# Minibinder mutations against a bacterial short chain dehydrogenase/reductase family oxidoreductase

Target: MLENAIVLITGASSGIGAACATLFARSGAKLILVARRQERLQELAAELQQAYGASSYLLTLDVRDRAAVQQAFQSLPPAWAEIDILINNAGLSRGLDKLHSGAVQDWEEMIDTNLKGLLYVTRAVLPGMVERGRGHVVNIGSIAGRQTYPGGAVYCASKAAVRAISEGLKLDLLGTSIRVTEIQPGLVETEFSQVRFRGDRERAAAVYRGLTPLTAMDVAEVVLFAVTRPPHVNLSEVLLLPTDQASTTMVHRR

Starting binder: SLFPKYNLNEEQRKEVERRLRIVLELIKEYEESILKDDESFDGESFMFNMNVFRSEFKQILAAS

Co-folded model of the target and the binder:
């Protein structure tokens, strides 16, 4: 389906990023995998090569580091330089405190990763897409970018900024044929909550008793769907929730 | 008693204690992820779960 398309994924070593890497490898894509820890990237790349014969190029870097991002993309070999799909997935959430008691370092980490890091990677990749007249930028947002909750003001602000940037990209890219999609998940049960060990499954069953969260693969399937539409179709925002979740704070347990 | 100022019946008390133990374990895992700088930790799911449990605690306590 995506044979030999070059797909770049930030935050690729776990969660939604790893699920995207798996699904796109299965679809025939070549993968540029970006994360902070080389060992985890090497393990994922080996798994995808073994399972699907997928080729990978690994970028061990922190998206917050502007110079490292610039250098990594300037140094890409020609075989990997024409990136077709960018999946901006790197992100983090920190802190439980009300705004007046929050740790400023947590705020900086969230803004630097979720917003600045996304901009640095996009700035490095997007000019080539515009020059070639083809590409698709997918930003992994959150329901938190639409609805704030107590203790989450700065995280929610960072995801609201991603939403505004996604809209701004669509506006600025009008006439270029470049597509822009923001995927906004609600509650997702990732590898941490479902797969890690036997005790995790019992704990996950207790945490999610009566509730079926999204899986990382559920999100990845929507990302794949978005990038495989006919060229004239742009899914701009997709809010993706478990059936039994109505908001950032409200669920129904059966 | 973990919540002495609330009039909890036996069923409510057991449920509050069960959920509190889950919350404390989640907080412990979050704190460990910070110490290890664990990139794979799902901070958003953690935050959503904390908010859901908080809302549920409010419901149980309001019913007492």
């Amino acid at each position: 389906m995506l044979e030999n398309a070059i797909v770049l994924i930030t935050g690729a070593s776990s969660g939604i990023g790893a699920a995207c890497a798996t699904l796109f490898a299965r679809s025939g894509a070549k993968l540029i995998l970006v994360a902070r820890r080389q060992e985890r990237l090497q393990e994922l790349a080996a798994e995808l090569q073994q399972a699907y014969g997928a080729s990978s190029y690994l970028l061990t870097l922190d998206v917050r580091d502007r110079a490292a991002v610039q250098q990594a993309f300037q140094s890409l070999p020609p075989a990997w330089a024409e990136i077709d799909i960018l999946i901006n997935n790197a992100g983090l959430s920190r802190g439980l405190d009300k705004l007046h008691s929050g740790a400023v370092q947590d705020w900086e980490e969230m803004i630097d990763t979720n917003l600045k890091g996304l901009l640095y990677v996009t700035r490095a990749v997007l000019p080539g897409m515009v020059e070639r007249g083809r590409g698709h930028v997918v930003n992994i947002g959150s329901i938190a970018g639409r609805q704030t909750y107590p203790g989450g003001a700065v995280y929610c602000a960072s995801k609201a900024a991603v939403r505004a940037i996604s809209e701004g990209l669509k506006l600025d890219l009008l006439g270029t044929s470049i597509r822009v999609t923001e995927i906004q998940p609600g509650l997702v049960e990732t590898e941490f909550s479902q797969v890690r060990f036997r005790g995790d499954r019992e704990r996950a069953a207790a945490v999610y008793r009566g509730l079926t969260p999204l899986t990382a693969m559920d999100v990845a399937e929507v990302v794949l769907f978005a990038v495989t539409r006919p060229p004239h179709v742009n899914l701009s925002e997709v809010l993706l929730l478990p059936t039994d979740q109505a908001s950032t704070t409200m669920v129904h347990r059966r | 008693s973990l919540f002495p100022k609330y009039n909890l019946n036996e069923e409510q008390r057991k449920e509050v204690e069960r959920r509190l133990r889950i919350v404390l374990e989640l907080i412990k895992e979050y704190e460990e992820s910070i110490l290890k700088d664990d990139e794979s930790f799902d901070g958003e799911s953690f935050m959503f779960n904390m908010n859901v449990f908080r809302s549920e605690f409010k419901q149980i306590l309001a019913a007492s």

All structures here were computer models, and all binding outcomes were predictions drawn from them, not measurements.

## The two helices and their connecting loop

The first candidate, Asn49Tyr, reduced predicted target engagement relative to the starting binder. Asn49, in binder helix 2, had hydrogen-bonded to and packed against target Tyr208. With tyrosine, no reliable binding pose emerged, suggesting that a large ring suited this spot less than a small amide.

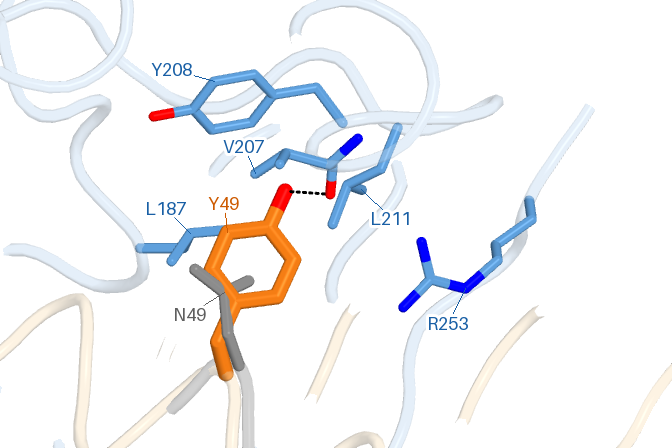
Asn49Tyr near target Val207 and Tyr208, with the old side chain gray, the new one orange and target residues blue. The close-ups each come from a single predicted structure, whose polar contacts are dashed; the text counts only contacts that most of the models share.

Carrying Arg19Leu, the binder formed a stronger predicted interaction than the starting design and became the current lead. Arg19, in helix 1, had sat near the like charges of target Arg209 and Arg253. Leucine made no lasting target contact, so the gain probably came from relieving repulsion.

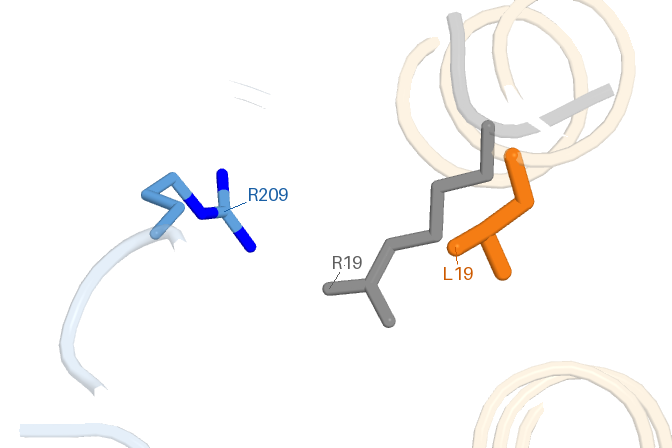
Arg19Leu beside target Arg209.

With Ile22Trp, the binder was greatly impaired in predicted binding relative to the current lead. Ile22, in helix 1, had rested on target Ala206 and Val207. The complex could no longer be modeled confidently, perhaps because the bulky indole crowded this close hydrophobic contact.

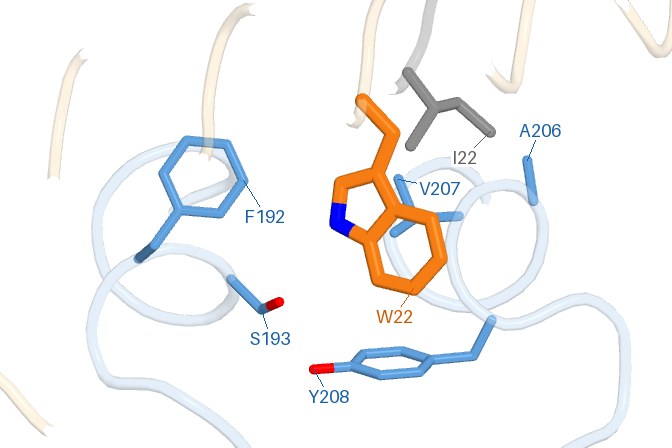
Ile22Trp near target Ala206, Val207 and Tyr208.

The effect of Ile34Phe on predicted engagement was a large reduction from the current lead. Ile34, in the binder's connecting loop, had leaned against target Arg94. An aromatic ring can stack on arginine, but this candidate found no dependable pose, and the old contact did little to explain why.

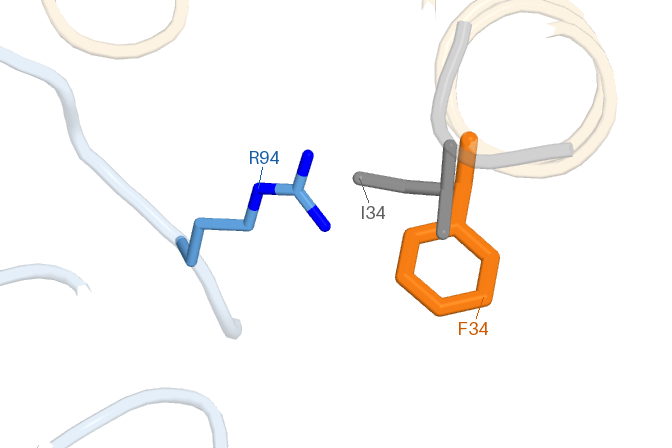
Ile34Phe beside target Arg94.

Carrying Leu26Asn, the binder formed a far weaker predicted interaction than the current lead. Leu26, in helix 1, had packed against target Val207. The pose became uncertain, plausibly because a polar amide was a poor partner for valine's hydrocarbon side chain.

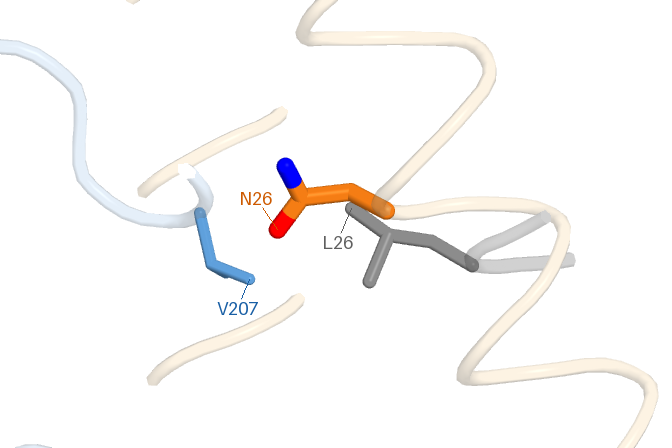
Leu26Asn beside target Val207.

## Charged edges and hydrophobic patches

With Glu29Ser, Asp42Asn and Val52Asp, predicted binding was severely impaired against the current lead. Binder Glu29 had formed a salt bridge with target Arg203, while Asp42 had touched target Thr190 and Val52 target Val251. No reliable pose remained. Losing the ion pair or putting charge against a valine could have hurt, but the effects were inseparable.

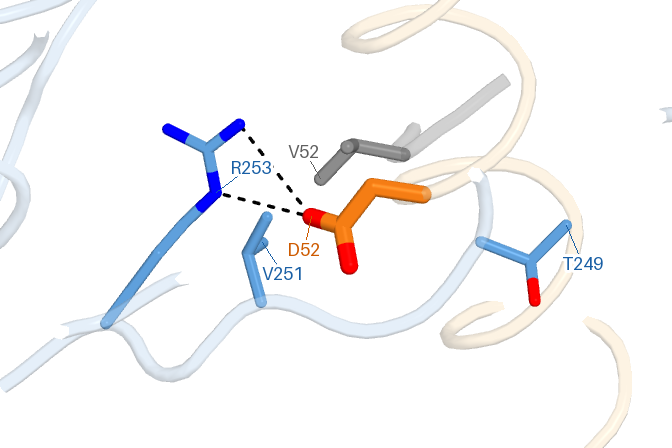
Val52Asp near target Thr249, Val251 and Arg253.

Asn49Phe lowered predicted engagement relative to the current lead. Binder Asn49 had packed against target Val207 and Tyr208 and hydrogen-bonded to the latter. Phenylalanine, like tyrosine, left the pose uncertain, which suggested that the site favored a compact polar group over a ring, with or without a hydroxyl.

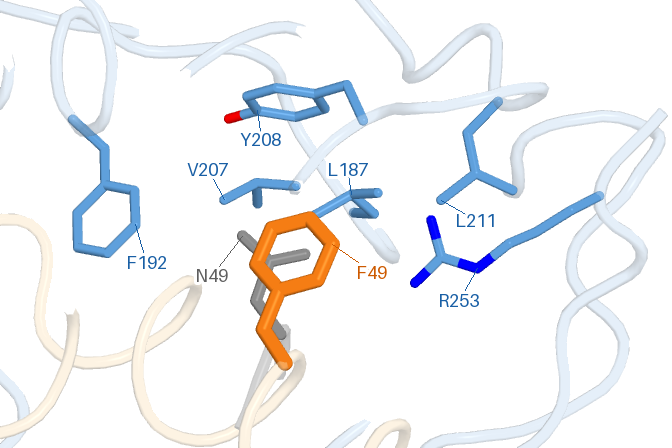
Asn49Phe near target Leu187, Val207 and Tyr208.

Carrying Phe53Arg, the binder made a much weaker modeled interaction than the current lead. Phe53, in helix 2, had lain against target Val207. Arginine gave no convincing pose, probably because it brought positive charge to a hydrophobic contact on an arginine-rich surface.

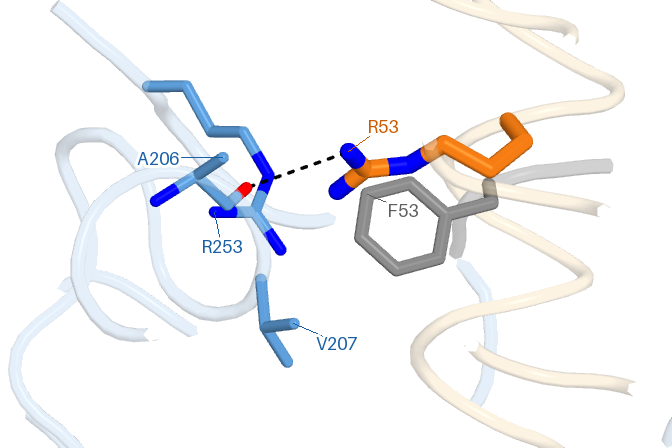
Phe53Arg near target Val207 and Arg253.

The candidate with Glu15Val, Glu39Met and Arg54Phe was heavily impaired in predicted binding relative to the current lead, and its pose was unresolved. Binder Glu15 had paired with target Arg209. Glu39 had formed a salt bridge with target Arg36 and hydrogen bonds to Ser13 and the Arg36 and Arg37 backbone, whereas Arg54 had only grazed target Pro150. Losing the carboxylates was a plausible cause, though no mutation was tested alone.

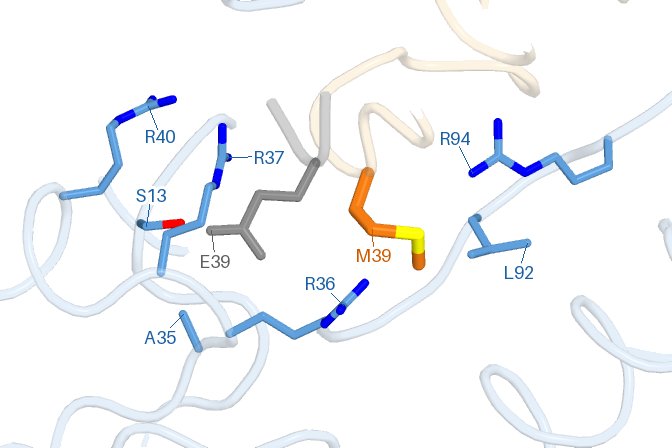
Glu39Met near target Ser13, Arg36 and Arg37.

Together, Glu29Arg, Glu44Asp and Phe53Tyr sharply reduced predicted engagement from the current lead, leaving no trustworthy pose. Binder Glu29 had paired with target Arg203, Glu44 had hydrogen-bonded to target Ser142 and Tyr155, and Phe53 had contacted target Val207. The reversed charge, shorter acid and added hydroxyl could each have contributed.

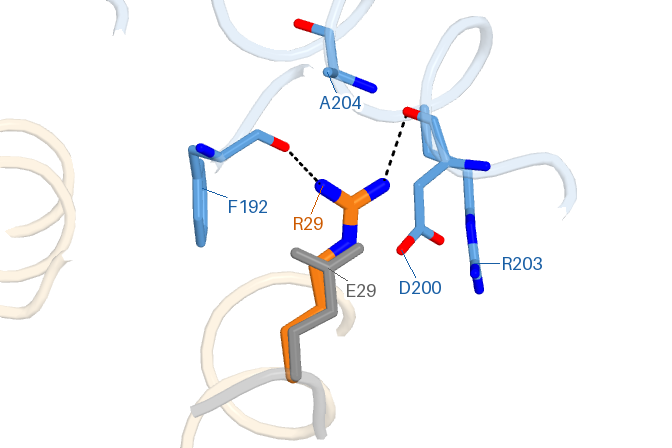
Glu29Arg near target Phe192 and Arg203.

Carrying Glu25Gln, Asp38Thr and Asn49Tyr, the binder formed a far weaker predicted interaction than the current lead and could not be placed reliably. Binder Glu25 had lacked a stable contact, Asp38 had paired with target Arg40, and Asn49 had hydrogen-bonded to target Tyr208. Asn49Tyr alone had cost less in the starting binder, so removing the acids may have added to the loss.

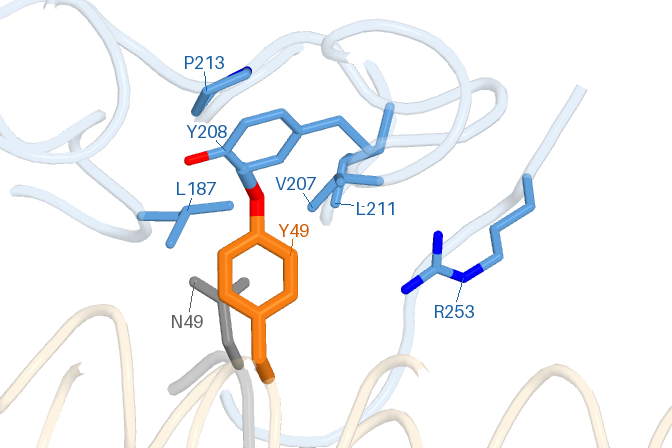
Asn49Tyr near target Leu187, Val207 and Tyr208.

With Ser40Leu, Asp42Tyr and Glu56Arg, the binder was greatly impaired in computed binding compared with the current lead. Binder Ser40 had hydrogen-bonded to target Arg40, Asp42 had touched target Thr190, and Glu56 had paired with target Arg253. No credible pose was found, possibly because of added bulk in the loop, repulsion from Arg253, or both.

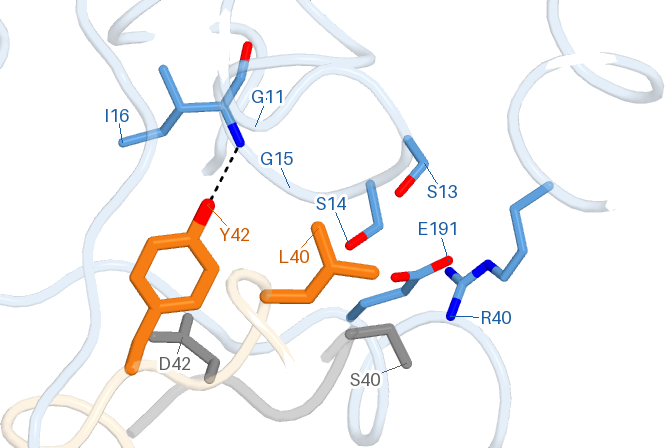
Ser40Leu and Asp42Tyr near target Gly15, Ile16 and Arg40.

## Helix 2 and the target pocket around Ile143

Phe48Leu improved predicted engagement over the current lead, and this candidate replaced it. Binder Phe48 had packed against target Ile143, Ala144, Tyr149, Gly186 and Leu187, and leucine kept all but Ala144 and Tyr149. Binder Glu44 traded its hydrogen bond to target Ser142 for a salt bridge with Lys159. Binder Asn51 gained a hydrogen bond to the target Thr248 backbone, while Met47 lost contact with target Tyr149. The smaller side chain may have let its neighbors settle more favorably.

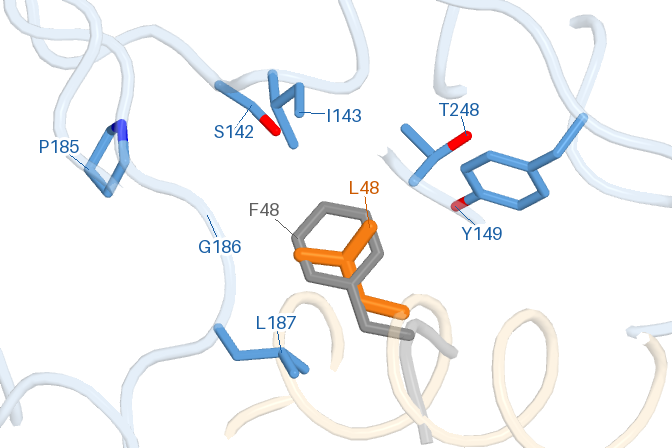
Phe48Leu among target Ile143, Tyr149, Gly186 and Leu187.

Carrying Glu39Asp, Leu48Phe and Asn51Gly, the binder formed a far stronger predicted interaction than the current lead and took its place. In the loop, Asp39 kept glutamate's packing on target Arg36 and Arg37, hydrogen-bonded to the backbone of both, and used its own backbone to bond with target Ser13 and Ser14. The restored Phe48 regained target Ala144 and Tyr149 and reached Thr248. Gly51 gave up asparagine's hydrogen bond to Thr248 and only brushed target Leu96 and Tyr149.

The pose also shifted. Binder Leu2 and Phe3 met target Arg253, with Leu2 also touching Arg209, while binder Arg18 and Ile22 lost contacts with target Ala206. Trimming positions 39 and 51 may have allowed a fit that suited phenylalanine, but no single mutation could be credited.

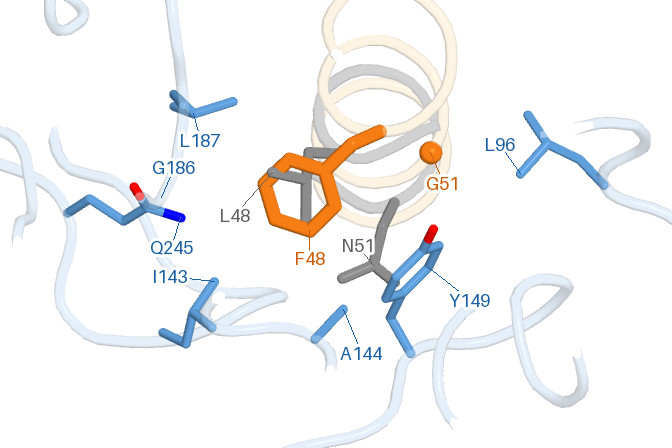
Leu48Phe and Asn51Gly near target Leu96, Ile143, Tyr149 and Leu187.

With Asn49His, Arg54Lys and Gln59Val, predicted binding was severely impaired relative to the current lead. Binder Asn49 had hydrogen-bonded to target Tyr208 and the Val188 backbone, Arg54 had bonded to the backbone of target Leu96 and Pro150, and Gln59 had skimmed target Thr249. The pose became unreliable, perhaps because histidine and lysine could not reproduce those bonds, though the cause was not isolated.

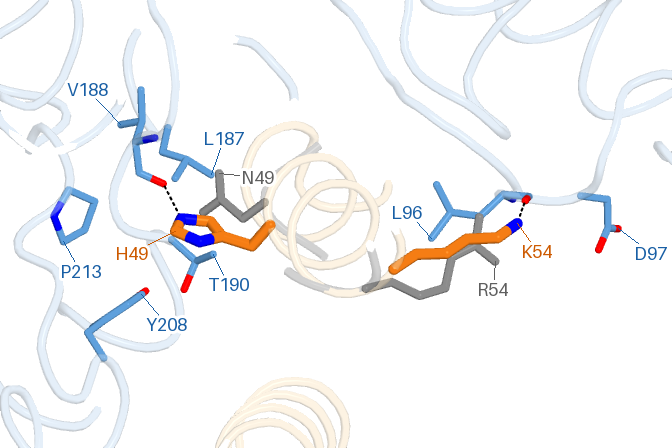
Asn49His and Arg54Lys near target Leu96, Val188 and Tyr208.

## The loop and its flanking helices

Ile34Gly left predicted engagement comparable to that of the current lead, which was retained. In the shifted pose, neither isoleucine nor glycine held a target contact, suggesting that the side chain had become dispensable. Elsewhere, binder Leu2 gained contacts with target Arg253 and Arg254, while binder Tyr30, Asp38 and Phe48 lost theirs with target Arg94, Arg196 and Thr248, respectively.

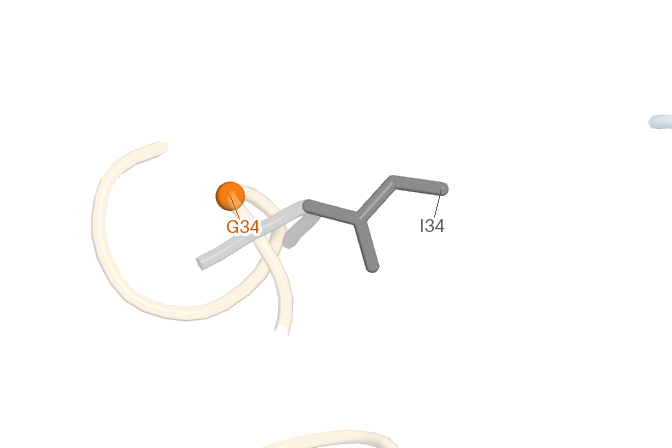
Ile34Gly, with no target residue close enough to be drawn.

Carrying Val23Gln, Asp39Leu and Arg54Glu, the binder formed a far weaker predicted interaction than the current lead, with no dependable pose. Binder Val23 had packed on target Val207, Asp39 had nestled against target Ser13, Ser14, Arg36 and Arg37, and Arg54 had bonded to the backbone of target Leu96 and Pro150. Each mutation changed the polarity or charge at a contact, so any could have been responsible.

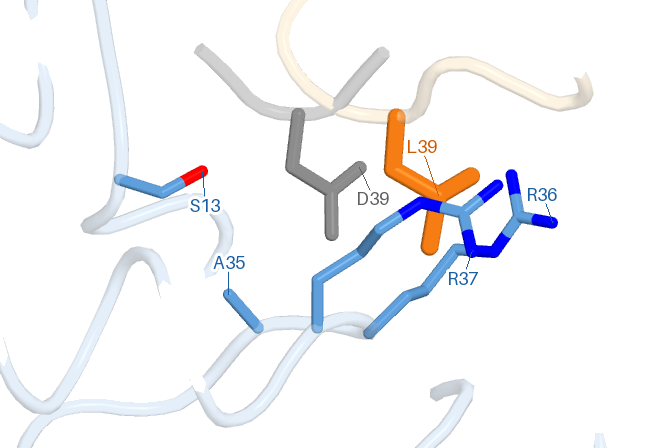
Asp39Leu, laid onto the earlier design's pose, near target Ser13, Arg36 and Arg37.

## The interface as a whole

The best design overall carried Arg19Leu, Glu39Asp and Asn51Gly, with Phe48 restored. It had a confidently modeled interface and far better predicted binding than the start.

Final binder: SLFPKYNLNEEQRKEVERLLRIVLELIKEYEESILKDDDSFDGESFMFNMGVFRSEFKQILAAS

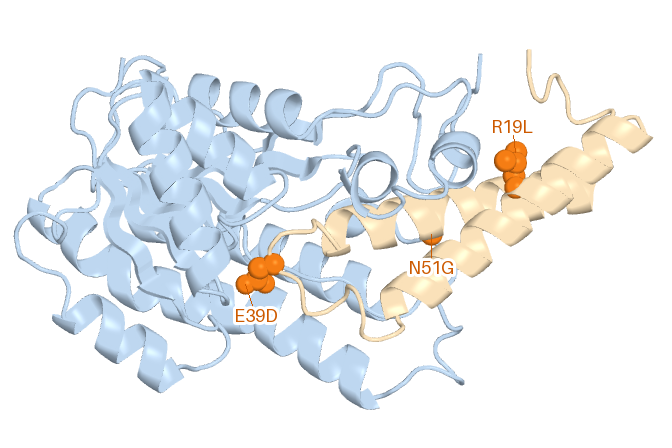
The final complex, with the target pale blue, the binder pale orange and side chains that differ from the start as orange spheres.

The predictions favored hydrophobic binder residues around target Val207: Leu19, Ile22, Val23 and Phe53, with Leu26 nearby on target Phe197. They also favored a hydrophobic side chain at binder position 48, against target Ile143 and Leu187. Leucine did better there in one setting, while phenylalanine accompanied Asp39 and Gly51 in the best design.

The modeled polar anchors were binder Asp39 at target Arg36 and Arg37, Glu44 at Tyr155 and Lys159, Asn49 at Val188 and Tyr208, and Arg54 at the Leu96 and Pro150 backbone. Binder acids at 15, 25, 29, 37, 38 and 56 paired with the target's many arginines, although none was tested individually.

The predictions disfavored binder arginine at 19 or 53, a polar amide at 26, and bulky rings at 22, 49 and, in the earlier pose, 34. Overall, they favored closely fitting hydrophobic side chains, precise hydrogen bonds and an acidic rim.